The target is GX581_07540, a UPF0235 family protein from Syntrophomonadaceae. Its binding site spans a helix, the loop that follows it and a patch near the C-terminus.

Target sequence: MTGHGLNLNEAAGGIRLEVKVQPRSAKNMVNGVQEGRLKLKITSPPVEGEANKMLVDYLSRLLALPKKNISIIKGDTSSHKLLEISGITREDLLSKLGLQ

The binder is a nanobody, numbered sequentially along its chain, and it starts as: QVQLVETGGGLVQPGGSLRLSCTASGFTSDDDLEYWVRQAPGKGLEWLSGISGRGNSRSYARSVKGRFTISRDNAKNTLYLQMNSLQPDDTAVYFCVKAVSLYRSGYSIGYWGQGTQVTVSS

Predicted structure:
Amino acid sequence: MTGHGLNLNEAAGGIRLEVKVQPRSAKNMVNGVQEGRLKLKITSPPVEGEANKMLVDYLSRLLALPKKNISIIKGDTSSHKLLEISGITREDLLSKLGLQ
Amino acid sequence: QVQLVETGGGLVQPGGSLRLSCTASGFTSDDDLEYWVRQAPGKGLEWLSGISGRGNSRSYARSVKGRFTISRDNAKNTLYLQMNSLQPDDTAVYFCVKAVSLYRSGYSIGYWGQGTQVTVSS
Repeated sequence: MTGHGLNLNEAAGGIRLEVKVQPRSAKNMVNGVQEGRLKLKITSPPVEGEANKMLVDYLSRLLALPKKNISIIKGDTSSHKLLEISGITREDLLSKLGLQ
Repeated sequence: QVQLVETGGGLVQPGGSLRLSCTASGFTSDDDLEYWVRQAPGKGLEWLSGISGRGNSRSYARSVKGRFTISRDNAKNTLYLQMNSLQPDDTAVYFCVKAVSLYRSGYSIGYWGQGTQVTVSS
């Protein structure tokens, strides 16, 4: 009943986490954790820019944070990405991801 | 198209409370992300709190967690910020912002209210 297994690292600009994005899905959703990474299903096609915009917008709504608080640090063109999220505590982040 | 009107600002003493309201009109949705930001004299914008999912998801900046409560009335399309235990450092202009989804999968544009002044002073 811990939902964790997700690696979270504190950095000066916020909480960092790795995600694995599955594009071309029927809906946006959190799809669990694997190997310390958050798995996400995203509805847009695997075209540069489109999936990233949808990812940031989905997380912005899920976490109730402005888009500017969610940055893709690495992996702009990869299904494996490093994100940095500011303005949220570790506890709130895990809770909103359904991993608490 | 979308207009936001803040009310509820004013002068209060340290330790006091205020409730800000922000009513949206125009083509909007009650599940859009909405949030409050403030700008203290001589300072930049500071995000305070956000709400989405028709009120089911809420987040707070560390500086206000435990003192401020964000909520919304979905029927009135009105966003609230209840501010308790106010201190002089909370003096600022407070803005509501609504991220209105455009057609197609979550692309959105942010709309801002005009701002309302909150002054905490003895």

Every structure and outcome here comes from a model's prediction, not from an experiment.

At the start, the binder's CDR1 loop meets target R61, A64 and P66, while serines 52, 57 and 59 of CDR2 hydrogen-bond to the target backbone from R61 to L63. CDR3 reaches target D57, R61 and K67. In the framework, W47 rests against target L65, P66 and G87, and K65 pairs with target D92.

Binder S108, in CDR3, hydrogen-bonds to target D57 and K67, so what does S108G do? It comes out behind the start in the prediction. No reliable binding pose emerges, perhaps because glycine removes the hydroxyl and loosens the loop.

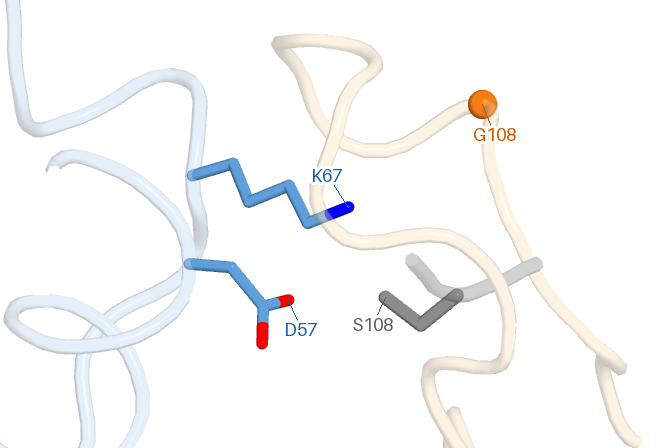
S108G laid onto the earlier pose, with the old side chain gray, the new residue orange and target D57 and K67 blue. These views use one predicted model apiece and draw its polar contacts as dashes; only those that persist from model to model count as bonds in the text.

What about A99D, where a CDR3 alanine only grazes target R61? This mutation comes out ahead and gives us our working design. D99 makes a salt bridge and a backbone hydrogen bond with that arginine, so complementary charge is the likely benefit.

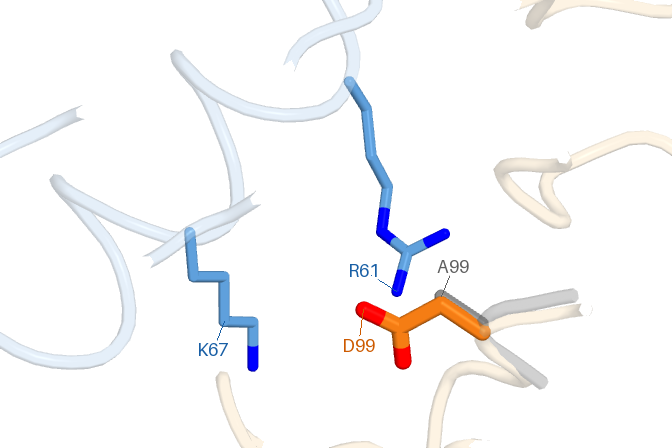
A99D beside target R61 and K67.

Binder G106 hydrogen-bonds to target K67 through the backbone, and S108 bonds to the same lysine. How does G106L+S108D fare? The prediction puts it behind the working design. D108 forms a salt bridge with target K67, and L106 and Y103 lie against target K53 and M54, respectively. However, D99 loses both links to target R61 and Y107 leaves target K53, losses that probably outweigh the gains.

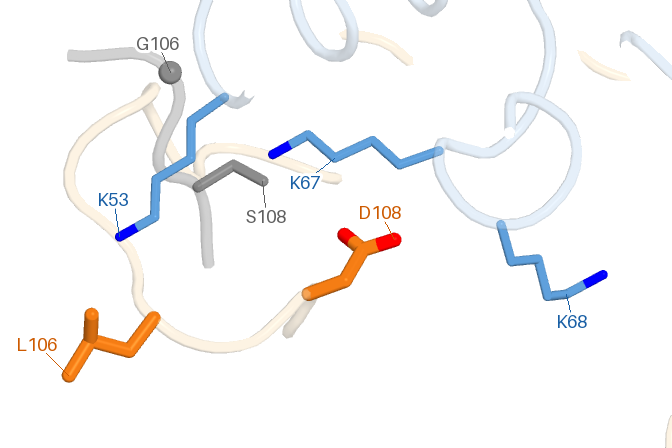
G106L+S108D near target K53, K67 and K68, with the old binder laid onto the new pose.

In CDR2, S57 and S59 bond to the backbone of target L62 and L63, and S59 also touches target A64. What follows from S57F+S59L? The pair comes out far behind, and the binder cannot be placed with confidence. Both replacements are bulkier and lack a hydroxyl, which may prevent a close approach to the backbone.

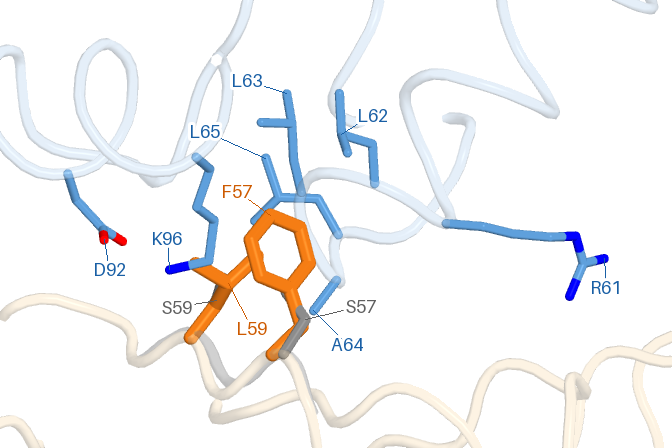
S57F+S59L laid onto the earlier pose, along target R61 to L65.

Binder S52 bonds to the backbone of target R61 and sits against target A64. What if it changes along with S59, the partner of target L63, in S52R+S59N? This round also lands far behind, without a dependable pose. Both new residues can hydrogen-bond, so size and geometry seem to matter, though we cannot blame either alone.

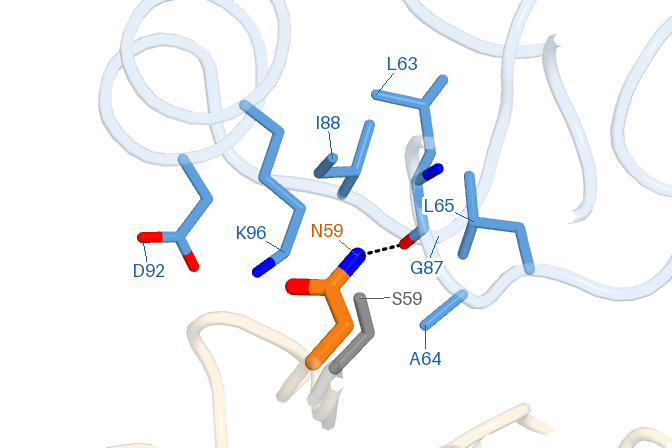
S59N near target L63, A64 and L65.

Where would you place Y35K+S108T, given that CDR1's Y35 lies on target P66 and S108 bonds to target K67? Far behind, says the prediction, which finds no convincing pose. Losing an aromatic ring against proline could be costly, as could crowding from threonine's extra methyl, but the effects are not separated.

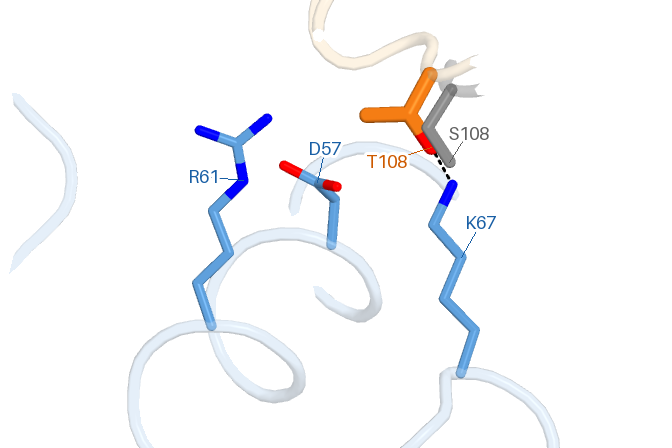
S108T with target D57, R61 and K67.

In CDR3, S105 brushes target M54, next to G106 and its backbone bond to target K67. What does S105W+G106R bring? It comes out far behind. W105 covers target M54 and D57, R106 pairs with target E50, and S101 gains a bond to target D57. Yet D99 again lets go of target R61, and Y107 of target K53, suggesting that the larger residues shift the loop.

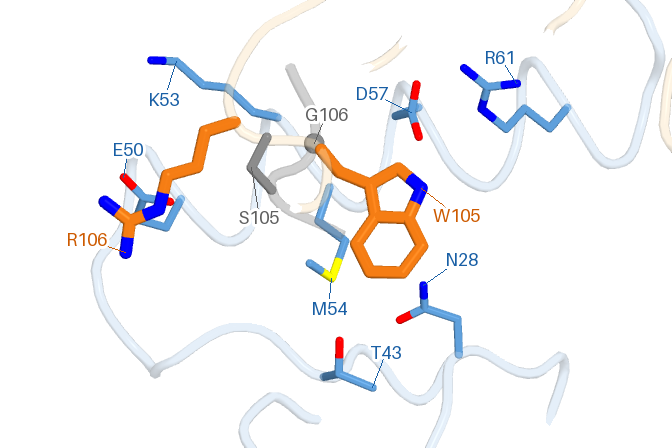
S105W+G106R among target E50, K53, M54 and D57.

G50 in CDR2 makes only faint contact with target A64, so how does G50W do? The variant falls far behind in the prediction and has no trustworthy pose. There is probably no room for a large ring where the two proteins approach so closely.

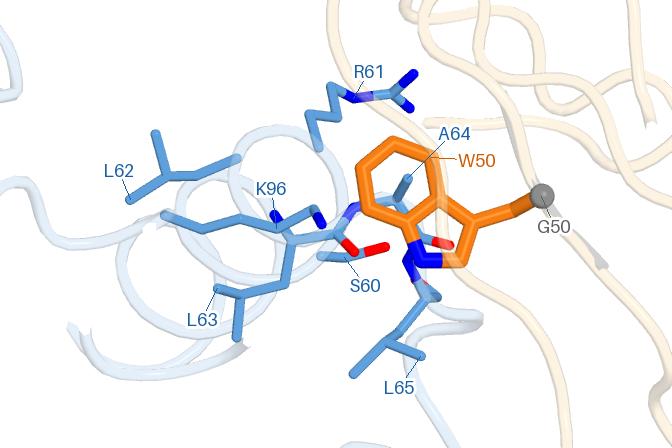
G50W laid onto the earlier pose, near target L63, A64 and L65.

Binder R58 has a backbone hydrogen bond to target K96, while S101 now only skims target D57 and R61. What do you expect of R58I+S101P? It comes out ahead, and both mutations join the working design. I58 keeps the backbone bond, and P101 settles against target R61. Proline may steady CDR3, and removing a positive charge near a target lysine may help, but neither is tested alone.

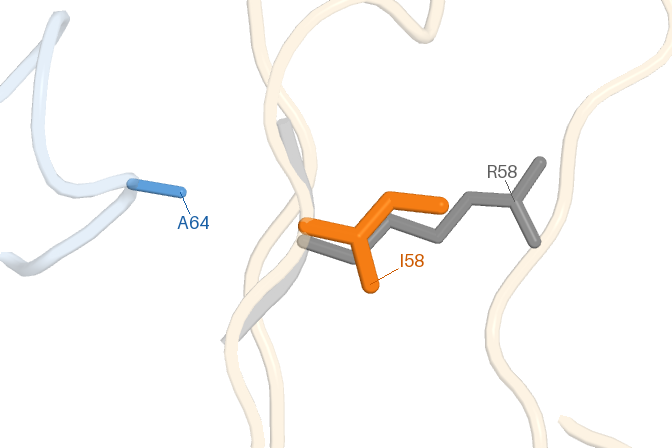
R58I with target A64.

What happens when G106, the backbone partner of target K67, changes by itself in G106K? The result is behind the working design. K106 leans on target M54 and framework R62 gains a salt bridge to target E10, but S59 slips off target A64 and D99 loses both links to target R61. A side chain here seems to disturb contacts well beyond its own.

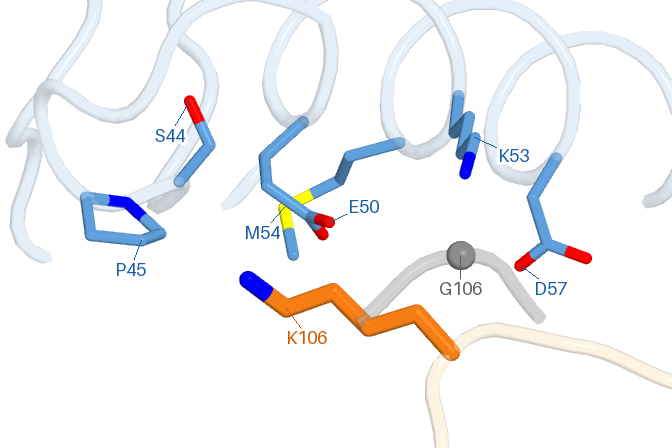
G106K near target E50, K53 and M54.

Binder Y107 hydrogen-bonds to target E50 and lies against both that residue and target K53. How does Y107E compare? It comes out about level in the prediction, so tyrosine stays. E107 forms a salt bridge with target K53, which plausibly makes up for the ring's lost contacts.

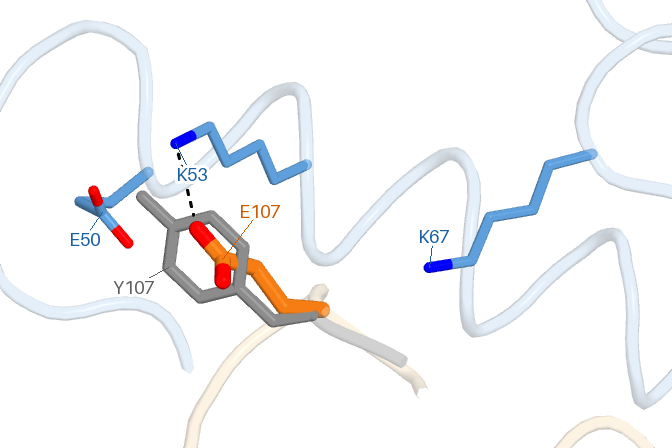
Y107E with target E50, K53 and K67.

Target R61 is touched lightly by binder D32 and held by D99 through a salt bridge and a backbone bond. What becomes of D32Y+D99Q? It ends far behind, with its placement uncertain. Removing two negative charges around one arginine is a likely cause.

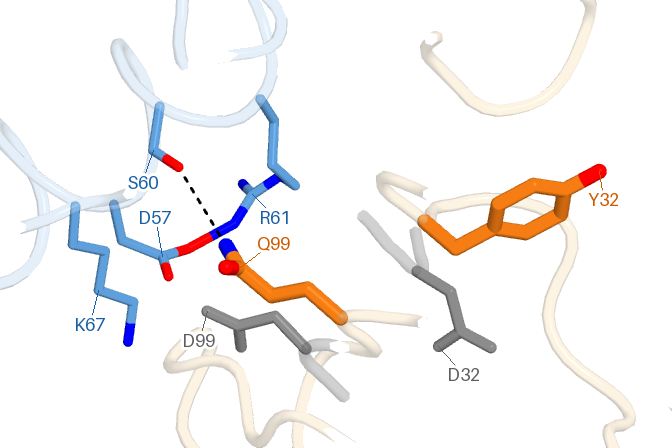
D32Y+D99Q near target D57, S60 and R61.

And R104G+Y107G, where binder R104 grazes target P45 and M54, and Y107 engages target E50 and K53? The prediction leaves this pair far behind. G104 has no lasting contact, G107 hardly reaches target D57, and G106 loses its bond to target K67. Two more glycines probably cost the loop both contact surface and shape.

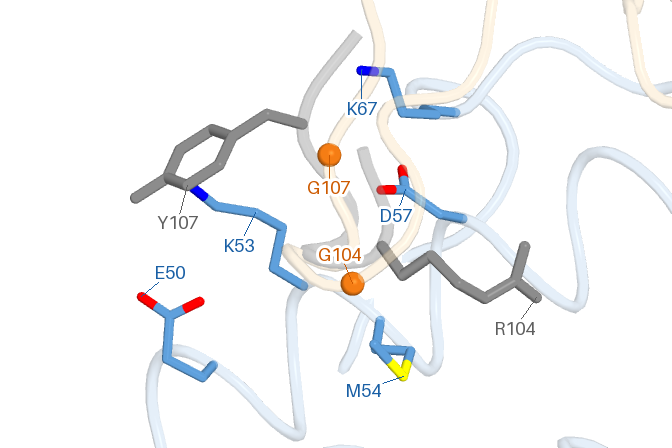
R104G+Y107G with target E50, K53, M54 and D57.

Binder S105 lightly touches target P45, E50, K53 and M54, while G110, also in CDR3, has no consistent partner. Where does S105T+G110E land? It comes out ahead, and the working design takes both mutations. T105 only brushes target P45, P46 and M54, and E110 still has no regular partner, so the contacts do not explain the gain.

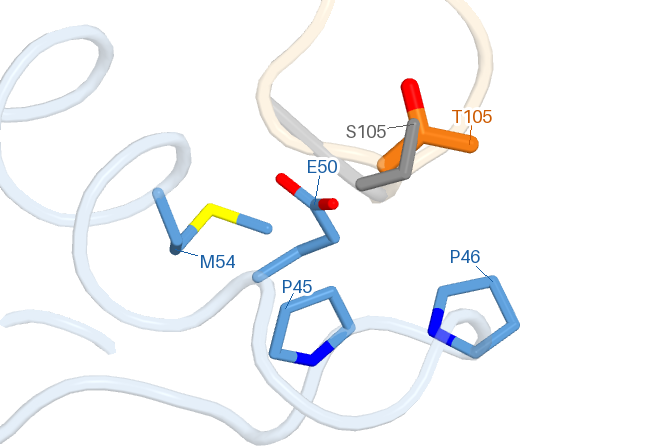
S105T near target P45, P46, E50 and M54.

What does D99Y+R104M do, replacing the aspartate paired with target R61 and the arginine that skims target P45, P46 and M54? It finishes far behind, and no credible pose is found. Loss of the salt bridge would fit earlier rounds, although R104M may contribute.

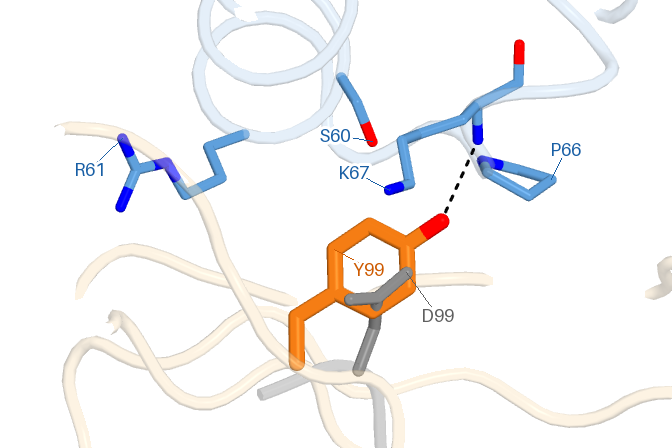
D99Y with target S60, R61, P66 and K67.

Binder D32 grazes target R61, and P101 rests on it. How will D32E+P101W turn out? It comes out far behind in the prediction. E32 makes no stable contact, and although W101 lies across target D57 and R61, D99 loses both links to that arginine and G106 its bond to target K67. The large ring may push CDR3 aside, though its effect is not isolated.

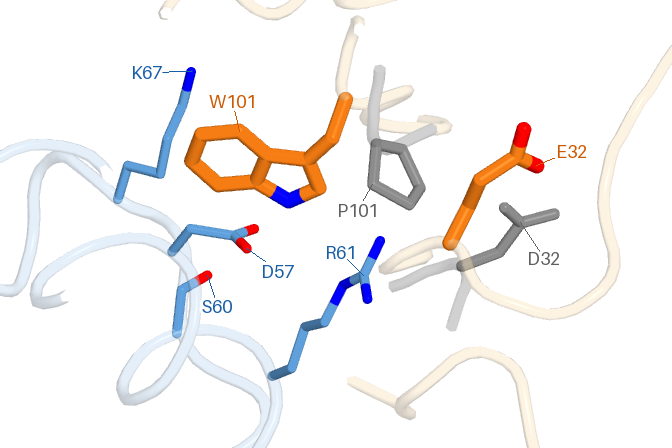
D32E+P101W near target D57, R61 and K67.

What of G106W, at the glycine whose backbone bonds to target K67? This mutation comes out behind. W106 keeps that bond and adds contact with target K53 and M54, but D99 loses its backbone bond to target R61. Once more, bulk here appears to unsettle another part of the loop.

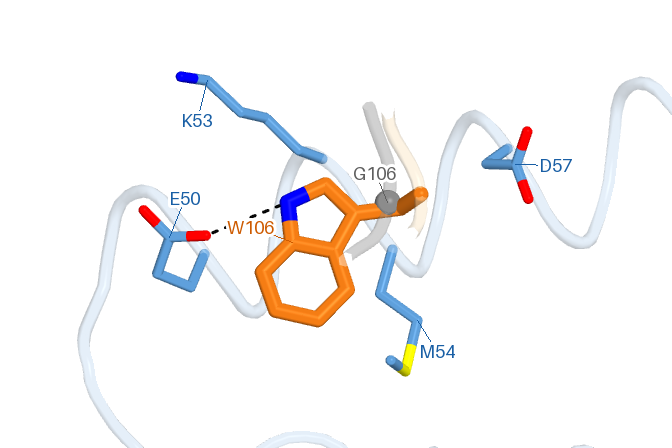
G106W among target E50, K53, M54 and D57.

The best design overall carries A99D+R58I+S101P+S105T+G110E. It comes out far ahead of the start in the prediction, with moderate confidence in its modelled interface.

Final sequence: QVQLVETGGGLVQPGGSLRLSCTASGFTSDDDLEYWVRQAPGKGLEWLSGISGRGNSISYARSVKGRFTISRDNAKNTLYLQMNSLQPDDTAVYFCVKDVPLYRTGYSIEYWGQGTQVTVSS

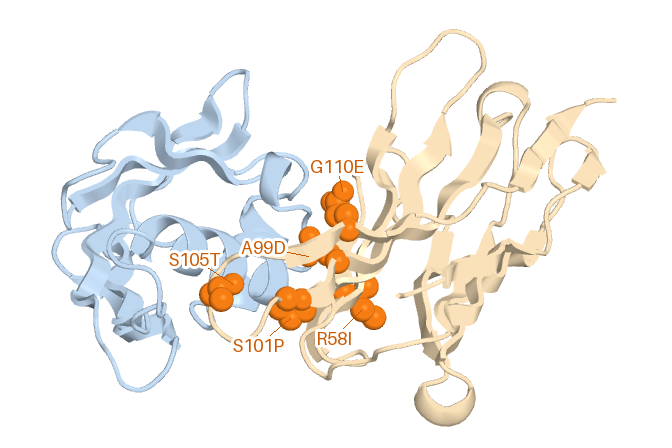
The final complex, with the target pale blue, the binder pale orange and side chains that differ from the start as orange spheres.

So what does this target want from a binder? The predictions favor an aspartate at binder position 99 facing target R61, the only gain traced to a single mutation. They favor small residues in CDR2, with glycine at 50 and serines at 52, 57 and 59 along the target backbone. Binder L33, Y35 and W47 supply hydrophobic contact with the target's A64 to P66 loop, though none is tested alone.

In CDR3, the preference is for glycine at 106 and serine at 108 toward target K67, with tyrosine or glutamate at 107 beside target K53. Binder I58 with P101, and T105 with E110, are supported only as pairs. The predictions argue against crowding CDR2, stripping the negative charges around target R61, and putting large side chains at binder position 106, where new contacts repeatedly come at the expense of D99's hold on that arginine.